Fitting a nanobody to a peptidylprolyl isomerase

How does a protein loop grip a site that mixes oily rings, exposed backbone and charged side chains? Burying nonpolar surface is favorable, but each polar group stripped of water needs a new partner. Our target, a peptidylprolyl isomerase, poses this problem to a nanobody of 118 residues. Every structure and outcome here comes from computation, not from measurement.

The target sequence is: MKLTYILLICAFVAASAASDPKVKIGIKKRVENCTRKAKGGDLVHVHYRGALQDGTEFDSSYSRGTPFSFTLGARQVIKGWDQGILGMCEGEQRKLTIPPELGYGASGAGGGKIPPNAVLVFDTELVKIEPRSGSEEL

The starting nanobody is: QVQLQESGGGLVQPGGSLRLSCAASGSDFREYYFGWYRQVPGKERELVATITSDGDTFFADSARGRFTISRGNAKNTVYLQMNNLKPEDTAVYYCWSWHILRANSRTWGQGTQVTVSS

Backbone model:
């Protein structure tokens, strides 16, 4: 009984950790009457603050004074960002909680700044969407 | 995409000092982390020092207290000041860059030789 329960708990925990990692999205500021949502192929401009789960900041676009830009859905950024920025309206703010599988995994990154198996927390603000010709073409 | 060019390597006596420079060109320098690795022939590259986009620094134990790393954002250049050099510091030193958000952003320089005579 107790031994079987311990094995089930271990198996259950392992299975839960291995299945379907997804970005947790919290809406910090909604935009009413949004007419354009960010989609794959758009050039997006995003302000962010990135921190470890304990709150230790590792990067911020606010400290640089310029939004970070990238082509959404083009694998130009960590997987959690391509998932978490999709569908944002201009002016929307989201908190992204990114599991390691959608961030830097067991390797970590940043010459030691991002430890192995880190959960990443980003506060994001979509500043601007530039629809690209590739959004409908190719 | 960042391109890196190291300079400042050379021959130095034990106890001496040397300053390495890494000139970066290309994308937004301020968004990148930079660092230095070194490699002795036949061994893997090992971390020496890292500087983040916000200027935080990290050092390997072998470098702590003897080396400093800094960045000149106006010159797009990273510096490694190496003091109290030892024969064990003899290696090829590689500048390294990485972007915290961009996929596949890690870039290496060509390396500069540092030789500390015994």
């Amino acid at each position: 009984m107790k031994l079987t329960y311990i094995l089930l708990i271990c198996a259950f925990v392992a299975a839960s950790a291995a299945s379907d990692p997804k970005v947790k999205i919290g809406i910090k500021k909604r935009v009413e009457n949004c007419t354009r949502k960010a989609k794959g192929g758009d050039l997006v401009h995003v302000h962010y603050r990135g921190a470890l789960q304990d709150g230790t900041e590792f990067d911020s676009s606010y400290s640089r004074g310029t939004p970070f830009s990238f082509t959404l859905g083009a694998r130009q950024v960590i997987k959690g960002w391509d998932q978490g920025i999709l569908g944002m309206c201009e002016g929307e703010q989201r908190k992204l909680t990114i599991p390691p599988e959608l961030g830097y995994g067991a390797s970590g990154a940043g010459g030691g700044k991002i430890p192995p198996n880190a959960v990443l927390v980003f506060d994001t603000e979509l500043v601007k969407i530039e629809p690209r010709s590739g959004s409908e073409e190719l | 995409q960042v391109q890196l060019q190291e300079s400042g390597g050379g021959l130095v006596q034990p106890g001496g000092s040397l300053r390495l420079s890494c000139a970066a060109s290309g994308s937004d320098f301020r968004e990148y982390y930079f660092g230095w690795y070194r490699q002795v022939p036949g061994k893997e590259r090992e971390l020496v020092a890292t500087i983040t986009s916000d200027g935080d620094t990290f050092f390997a134990d072998s470098a702590r207290g003897r080396f400093t790393i800094s960045r000149g954002n106006a010159k797009n250049t990273v510096y490694l000041q190496m003091n109290n050099l030892k024969p064990e510091d003899t290696a090829v030193y590689y500048c390294w860059s990485w972007h915290i958000l961009r996929a596949n952003s890690r870039t290496w320089g060509q390396g500069t030789q540092v030789t500390v005579s015994s």

Numbering runs sequentially along each chain and follows no antibody scheme. Mutations are always in the binder, and each trial modifies the running best.

At the start, the binder's CDR3 loop places Leu101 among target Tyr48, Phe68, Ile78, Trp81 and Phe122. Its CDR1 and CDR2 loops meet a more polar rim that includes target Glu57, Asp59, Arg64 and Lys113.

Trial 1 makes Tyr33Glu and Ile100Leu. With these in place, the binder is predicted to underperform the running best by far. In CDR1, Tyr33 had hydrogen-bonded to the backbone of target Phe58 and lain against target Gly110 and Lys113. In CDR3, Ile100 had touched target Phe58, Asp59 and Ile114. The variant cannot be placed reliably, so its contacts offer no explanation, and it is dropped.

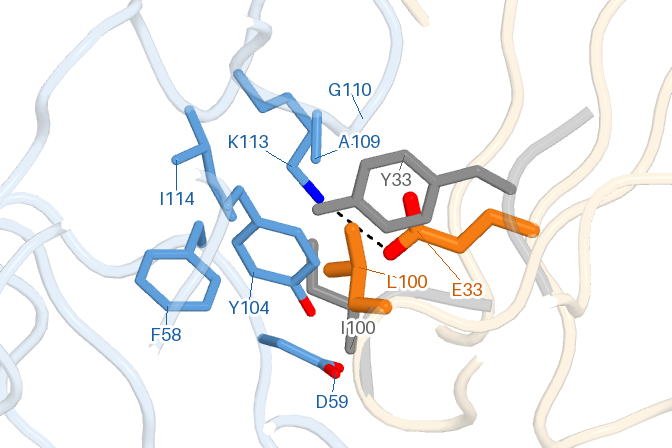
Tyr33Glu and Ile100Leu near target Phe58, Asp59 and Lys113, with old side chains gray, new ones orange and target residues blue. Here and below, any dashes link polar atoms that lie close in one sampled model; the text goes by what most predictions agree on, which may be fewer bonds.

Trial 2 makes Ser53Thr and Ala103Val. The predicted affinity of this variant comes out ahead. Thr53, in CDR2, preserves serine's hydrogen bond to target Asp59. Val103, in CDR3, keeps the backbone hydrogen bond to target Gln76 and adds packing against Gln76 and Val77. Extra nonpolar contact at no polar cost is a plausible explanation, though the mutations arrive together. Both are carried forward.

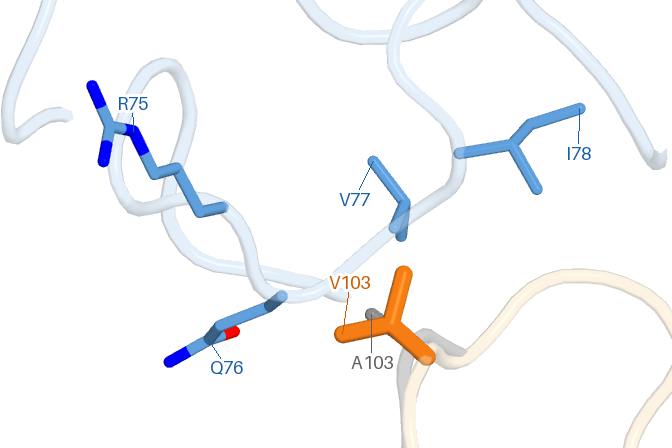
Ala103Val beside target Arg75, Gln76, Val77 and Ile78.

Trial 3 makes His99Leu and Leu101Phe in CDR3. If they are applied, binding is expected to go down sharply. Leu99 loses histidine's contact with target Phe68. The binder adopts another pose, with Phe101 against target Ala109 and Gly110, outside the aromatic pocket and without leucine's backbone hydrogen bond to target Ile78. The ring may be too bulky for the pocket, and neither mutation is kept.

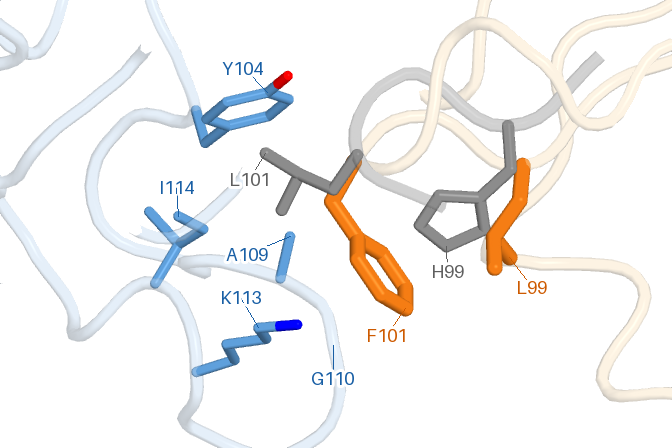
Leu101Phe and His99Leu with target Tyr104, Ala109 and Gly110, the old binder laid onto the new pose.

Trial 4 makes Trp96Leu and Leu101Tyr. Introduce these and what you get is a predicted decline in binding. Trp96, in CDR3, had covered target Gly110 and Gly111, whereas leucine makes no lasting contact. The pose changes again, and Tyr101 lies among target Phe58, Tyr104, Ile114 and their neighbors. A second aromatic residue has missed leucine's seat, which supports the inference that shape matters here. The running best stands.

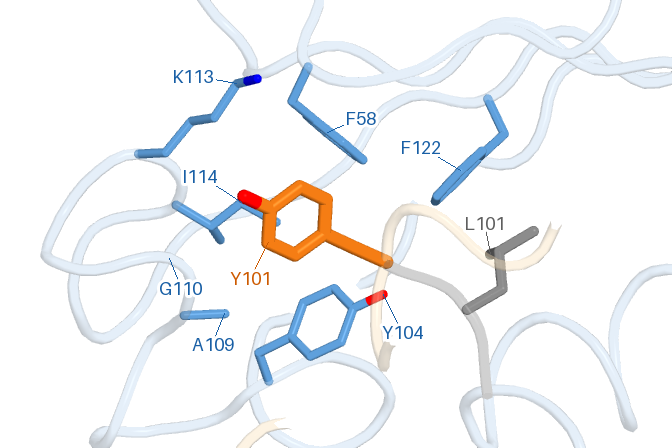
Leu101Tyr with target Phe58, Tyr104, Ile114 and Phe122.

Trial 5 makes Tyr33Val and Val103Gln. In the model, the binder appears to underperform the running best. It settles in a different pose, where Val33 only grazes target Arg75 and Gln103 only brushes target Lys113. Valine cannot supply tyrosine's hydrogen bond, and the backbone bond from position 103 to target Gln76 is also gone. Either loss could matter, and both mutations are discarded.

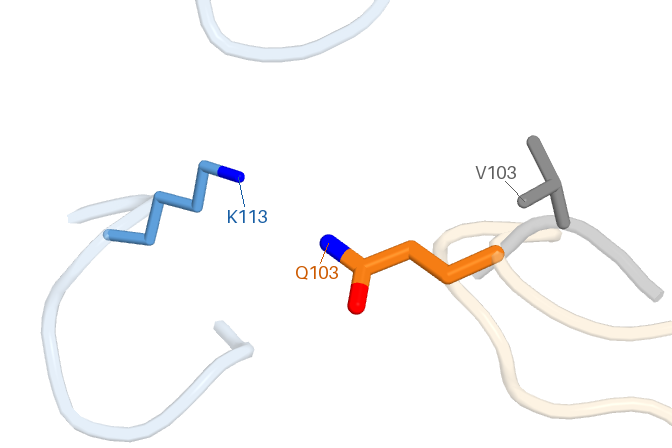
Val103Gln near target Lys113, the old binder laid onto the new pose.

Trial 6 makes Thr53Lys and Trp96Lys. The computed affinity comes out far behind. Lys53 turns the hydrogen bond with target Asp59 into a salt bridge, and binder Asp56 gains another with target Lys113. However, Lys96 leaves the target's glycines, and binder Tyr33 and Trp98 lose their packing on target Lys113 and Tyr104, respectively. Exposed salt bridges compete with water and may not repay lost aromatic packing. The variant is dropped.

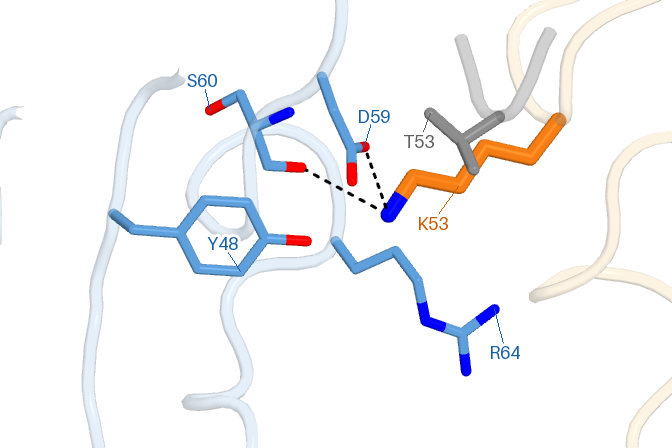
Thr53Lys with target Tyr48, Asp59, Ser60 and Arg64.

Trial 7 makes Asp54Leu in CDR2. With this mutation, binding is predicted to go up. Aspartate had hydrogen-bonded to target Ser63 but held its negative charge close to target Glu57. Leucine gives up that bond and packs along target Glu57, Phe58 and Asp59. The gain belongs to this one mutation, probably because it removes repulsion while covering surface. Leu54 joins the running best.

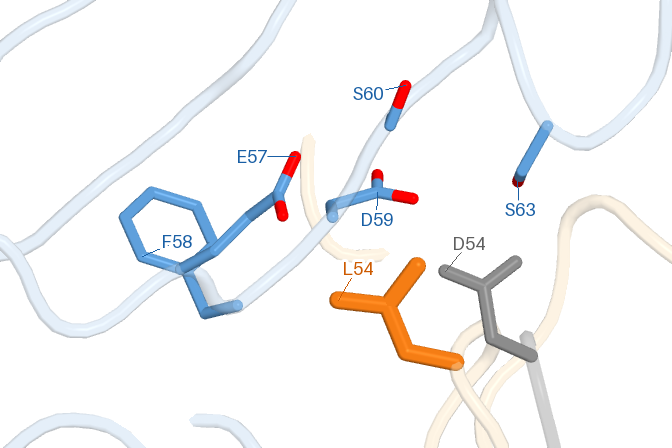
Asp54Leu beside target Glu57, Phe58, Asp59 and Ser63.

Trial 8 makes Leu54Lys and Arg102Thr. Introduce them and the model gives a large decline in binding. Lys54 trades leucine's packing for a salt bridge to target Glu57. In CDR3, Arg102 had rested on target Phe68 and hydrogen-bonded to the backbone of target Ser69, while threonine makes only glancing contacts. Binder Leu101 also loses its packing on target Ile78. Charge pairing again seems poor compensation, and neither change is kept.

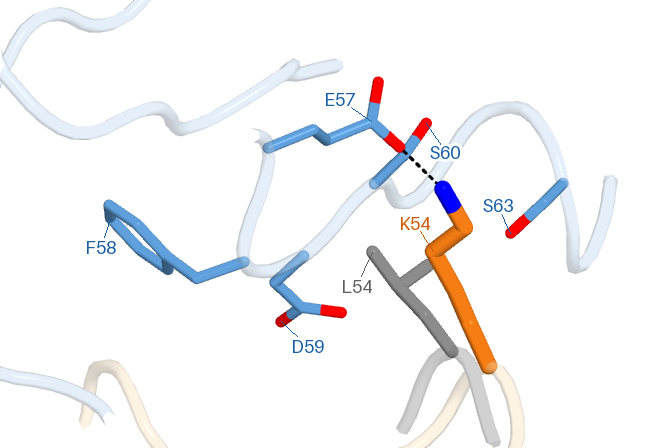
Leu54Lys beside target Glu57, Phe58 and Asp59.

Trial 9 makes Ile100Pro and Arg102Ile. With both in place, the binder is predicted to outbind the running best. Pro100 retains contact with target Asp59 and the backbone hydrogen bond to target Tyr104, but loses target Phe58 and Ile114. Ile102 stays on target Phe68 without the bond to Ser69. The contacts alone do not explain the gain, although proline may stiffen the loop in a useful shape. Both mutations are carried forward.

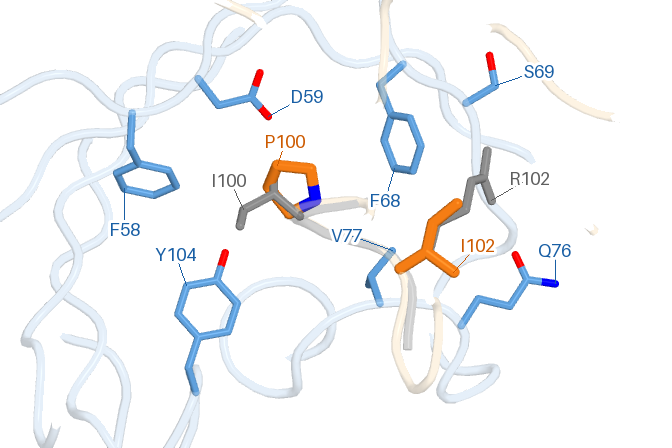
Ile100Pro and Arg102Ile with target Asp59, Phe68, Ser69 and Tyr104.

Trial 10 makes Tyr33Lys and Leu54Val. The modelled affinity falls well behind that of the running best. Lys33 hydrogen-bonds to the backbone of target Gly110 but loses tyrosine's contacts, and the shorter Val54 scarcely reaches the surface leucine covered. Binder Thr50 loses its hydrogen bond to target Gly111, while binder Thr52 and Asp56 let go of target Lys113. The rim appears to loosen broadly, and the variant is dropped.

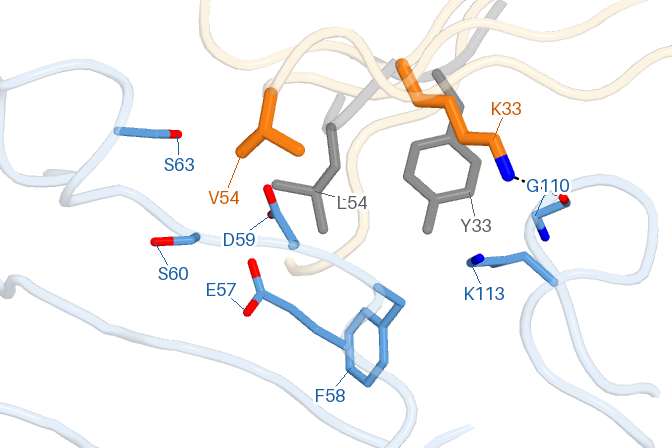
Leu54Val and Tyr33Lys with target Glu57, Phe58, Gly110 and Lys113.

Trial 11 makes Pro100Arg and Leu101Glu. If these are applied, predicted binding drops steeply. Proline had sat against target Asp59 and leucine in the aromatic pocket, but no dependable pose emerges for their replacements. Burying a carboxylate among rings would be costly, though that is only an inference from general chemistry. The running best is unchanged.

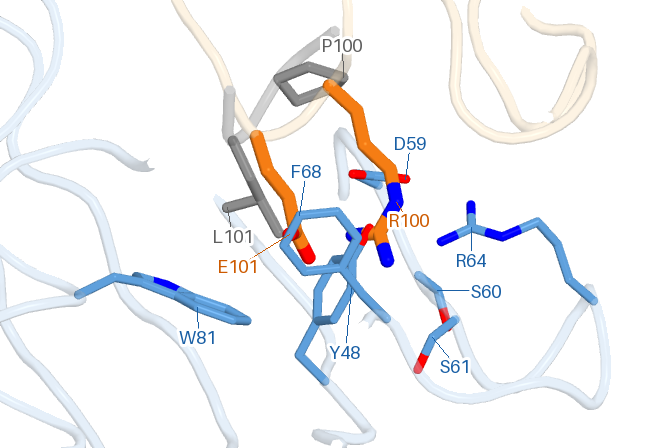
Leu101Glu and Pro100Arg near target Tyr48, Asp59, Phe68 and Trp81, the variant laid onto the earlier design's pose.

Trial 12 makes Gly55Asp and Val103Arg. Introduce these and you get essentially no shift in predicted binding. Position 55, in CDR2, has no steady contact before or after. Arg103 preserves valine's contacts, extends to target Arg75 and Lys79, and hydrogen-bonds to the backbone of target Val77. Nearby positive charges may offset these additions. This position can apparently take a long polar side chain, but the variant is not adopted.

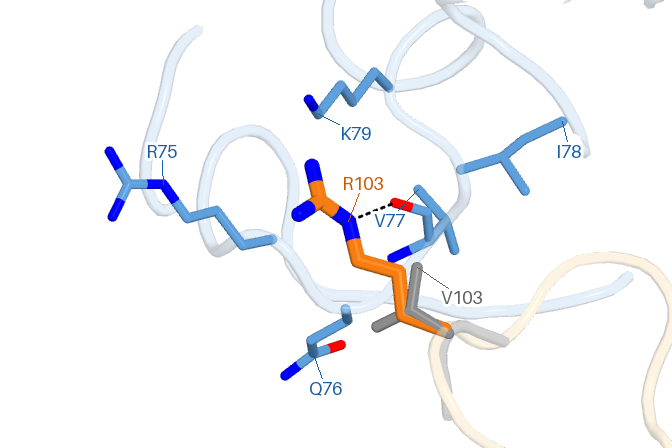
Val103Arg beside target Arg75, Gln76, Val77 and Lys79.

Trial 13 makes Thr53Ser and Ile102Arg, restoring two starting residues. The binder appears, by prediction, to match the running best. Ser53 keeps the hydrogen bond to target Asp59, and Arg102 stays on target Phe68 while regaining the bond to Ser69. Unless the two reversions cancel, this points to Val103 and Pro100 as the useful halves of their earlier pairs. The running best retains Thr53 and Ile102.

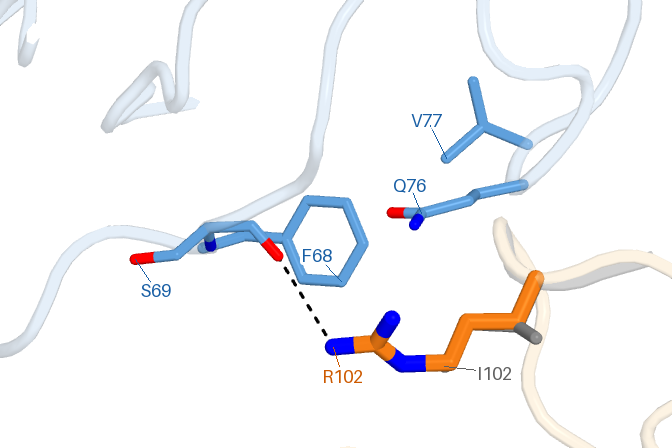
Ile102Arg with target Phe68 and Ser69.

Trial 14 makes Thr52Ser and Thr53Glu in CDR2. The predicted affinity comes out far behind. Ser52 loses threonine's packing on target Lys113. Glu53 forms a salt bridge with target Arg64 and a hydrogen bond to the backbone of target Ser60, but brings its charge close to target Asp59, where a hydroxyl had been a partner. Repulsion may outweigh the new bonds, and the variant is discarded.

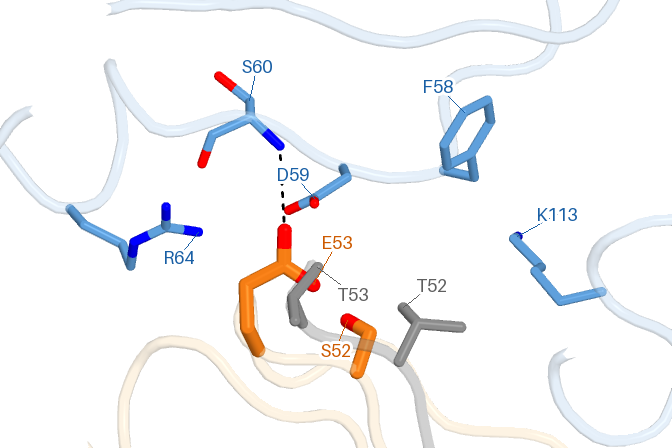
Thr53Glu and Thr52Ser with target Asp59, Ser60, Arg64 and Lys113.

Trial 15 makes Thr52Ala and Asp56Ser in CDR2. With these applied, binding is expected to stay about flat. Ala52 loses contact with target Lys113, and Ser56 replaces the salt bridge to that lysine with a hydrogen bond. Binder Thr57 adds a backbone hydrogen bond to it as well. Since Thr52's packing seems dispensable here, Glu53 becomes the likelier cause of the previous decline. The running best stays.

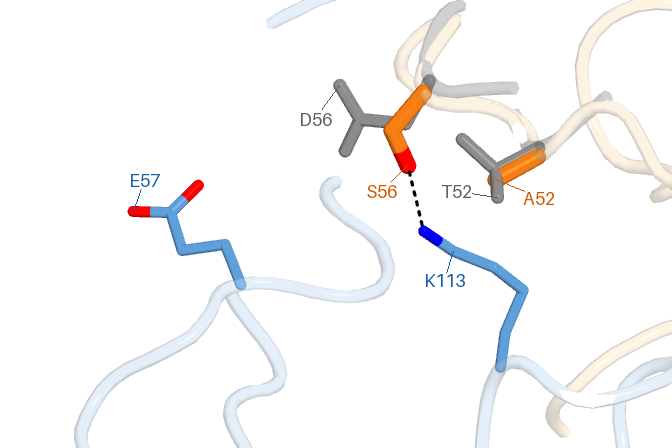
Asp56Ser and Thr52Ala with target Glu57 and Lys113.

The best design overall is the one from trial 9, carrying Ser53Thr, Asp54Leu, Ile100Pro, Arg102Ile and Ala103Val. It is predicted to bind far better than the start, with a confidently modelled interface.

Its sequence is: QVQLQESGGGLVQPGGSLRLSCAASGSDFREYYFGWYRQVPGKERELVATITTLGDTFFADSARGRFTISRGNAKNTVYLQMNNLKPEDTAVYYCWSWHPLIVNSRTWGQGTQVTVSS

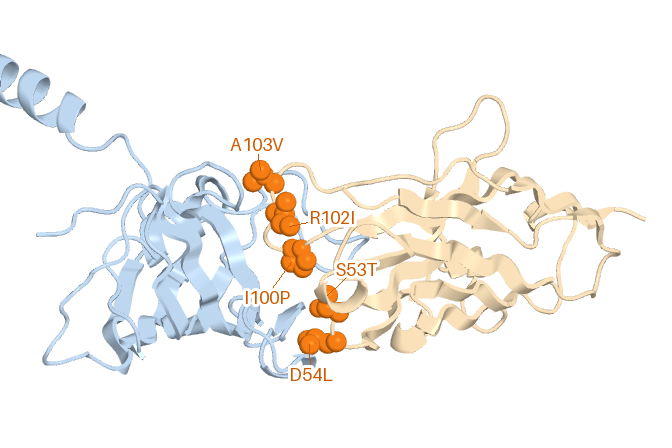
The final complex, with the target pale blue, the binder pale orange and side chains that differ from the start as orange spheres.

What does this target want? The predictions favor binder Leu101 in the aromatic pocket, with backbone hydrogen bonds from binder positions 100, 101 and 103 to target Tyr104, Ile78 and Gln76. Around this anchor they favor proline at 100, a side chain that rests on target Phe68 at 102 (isoleucine or arginine), and one that packs on target Gln76 and Val77 at 103 (valine or arginine). Binder Tyr33 and Trp96 cover the target's glycine-rich loop, and every variant replacing either fares worse, though always with a second mutation.

At the acidic rim, the predictions favor a small hydroxyl residue at binder position 53 and leucine at 54, while positions 52, 55 and 56 look more forgiving. They argue against rings or charges at 101, acidic side chains facing target Glu57 and Asp59, and giving up close packing to gain a salt bridge.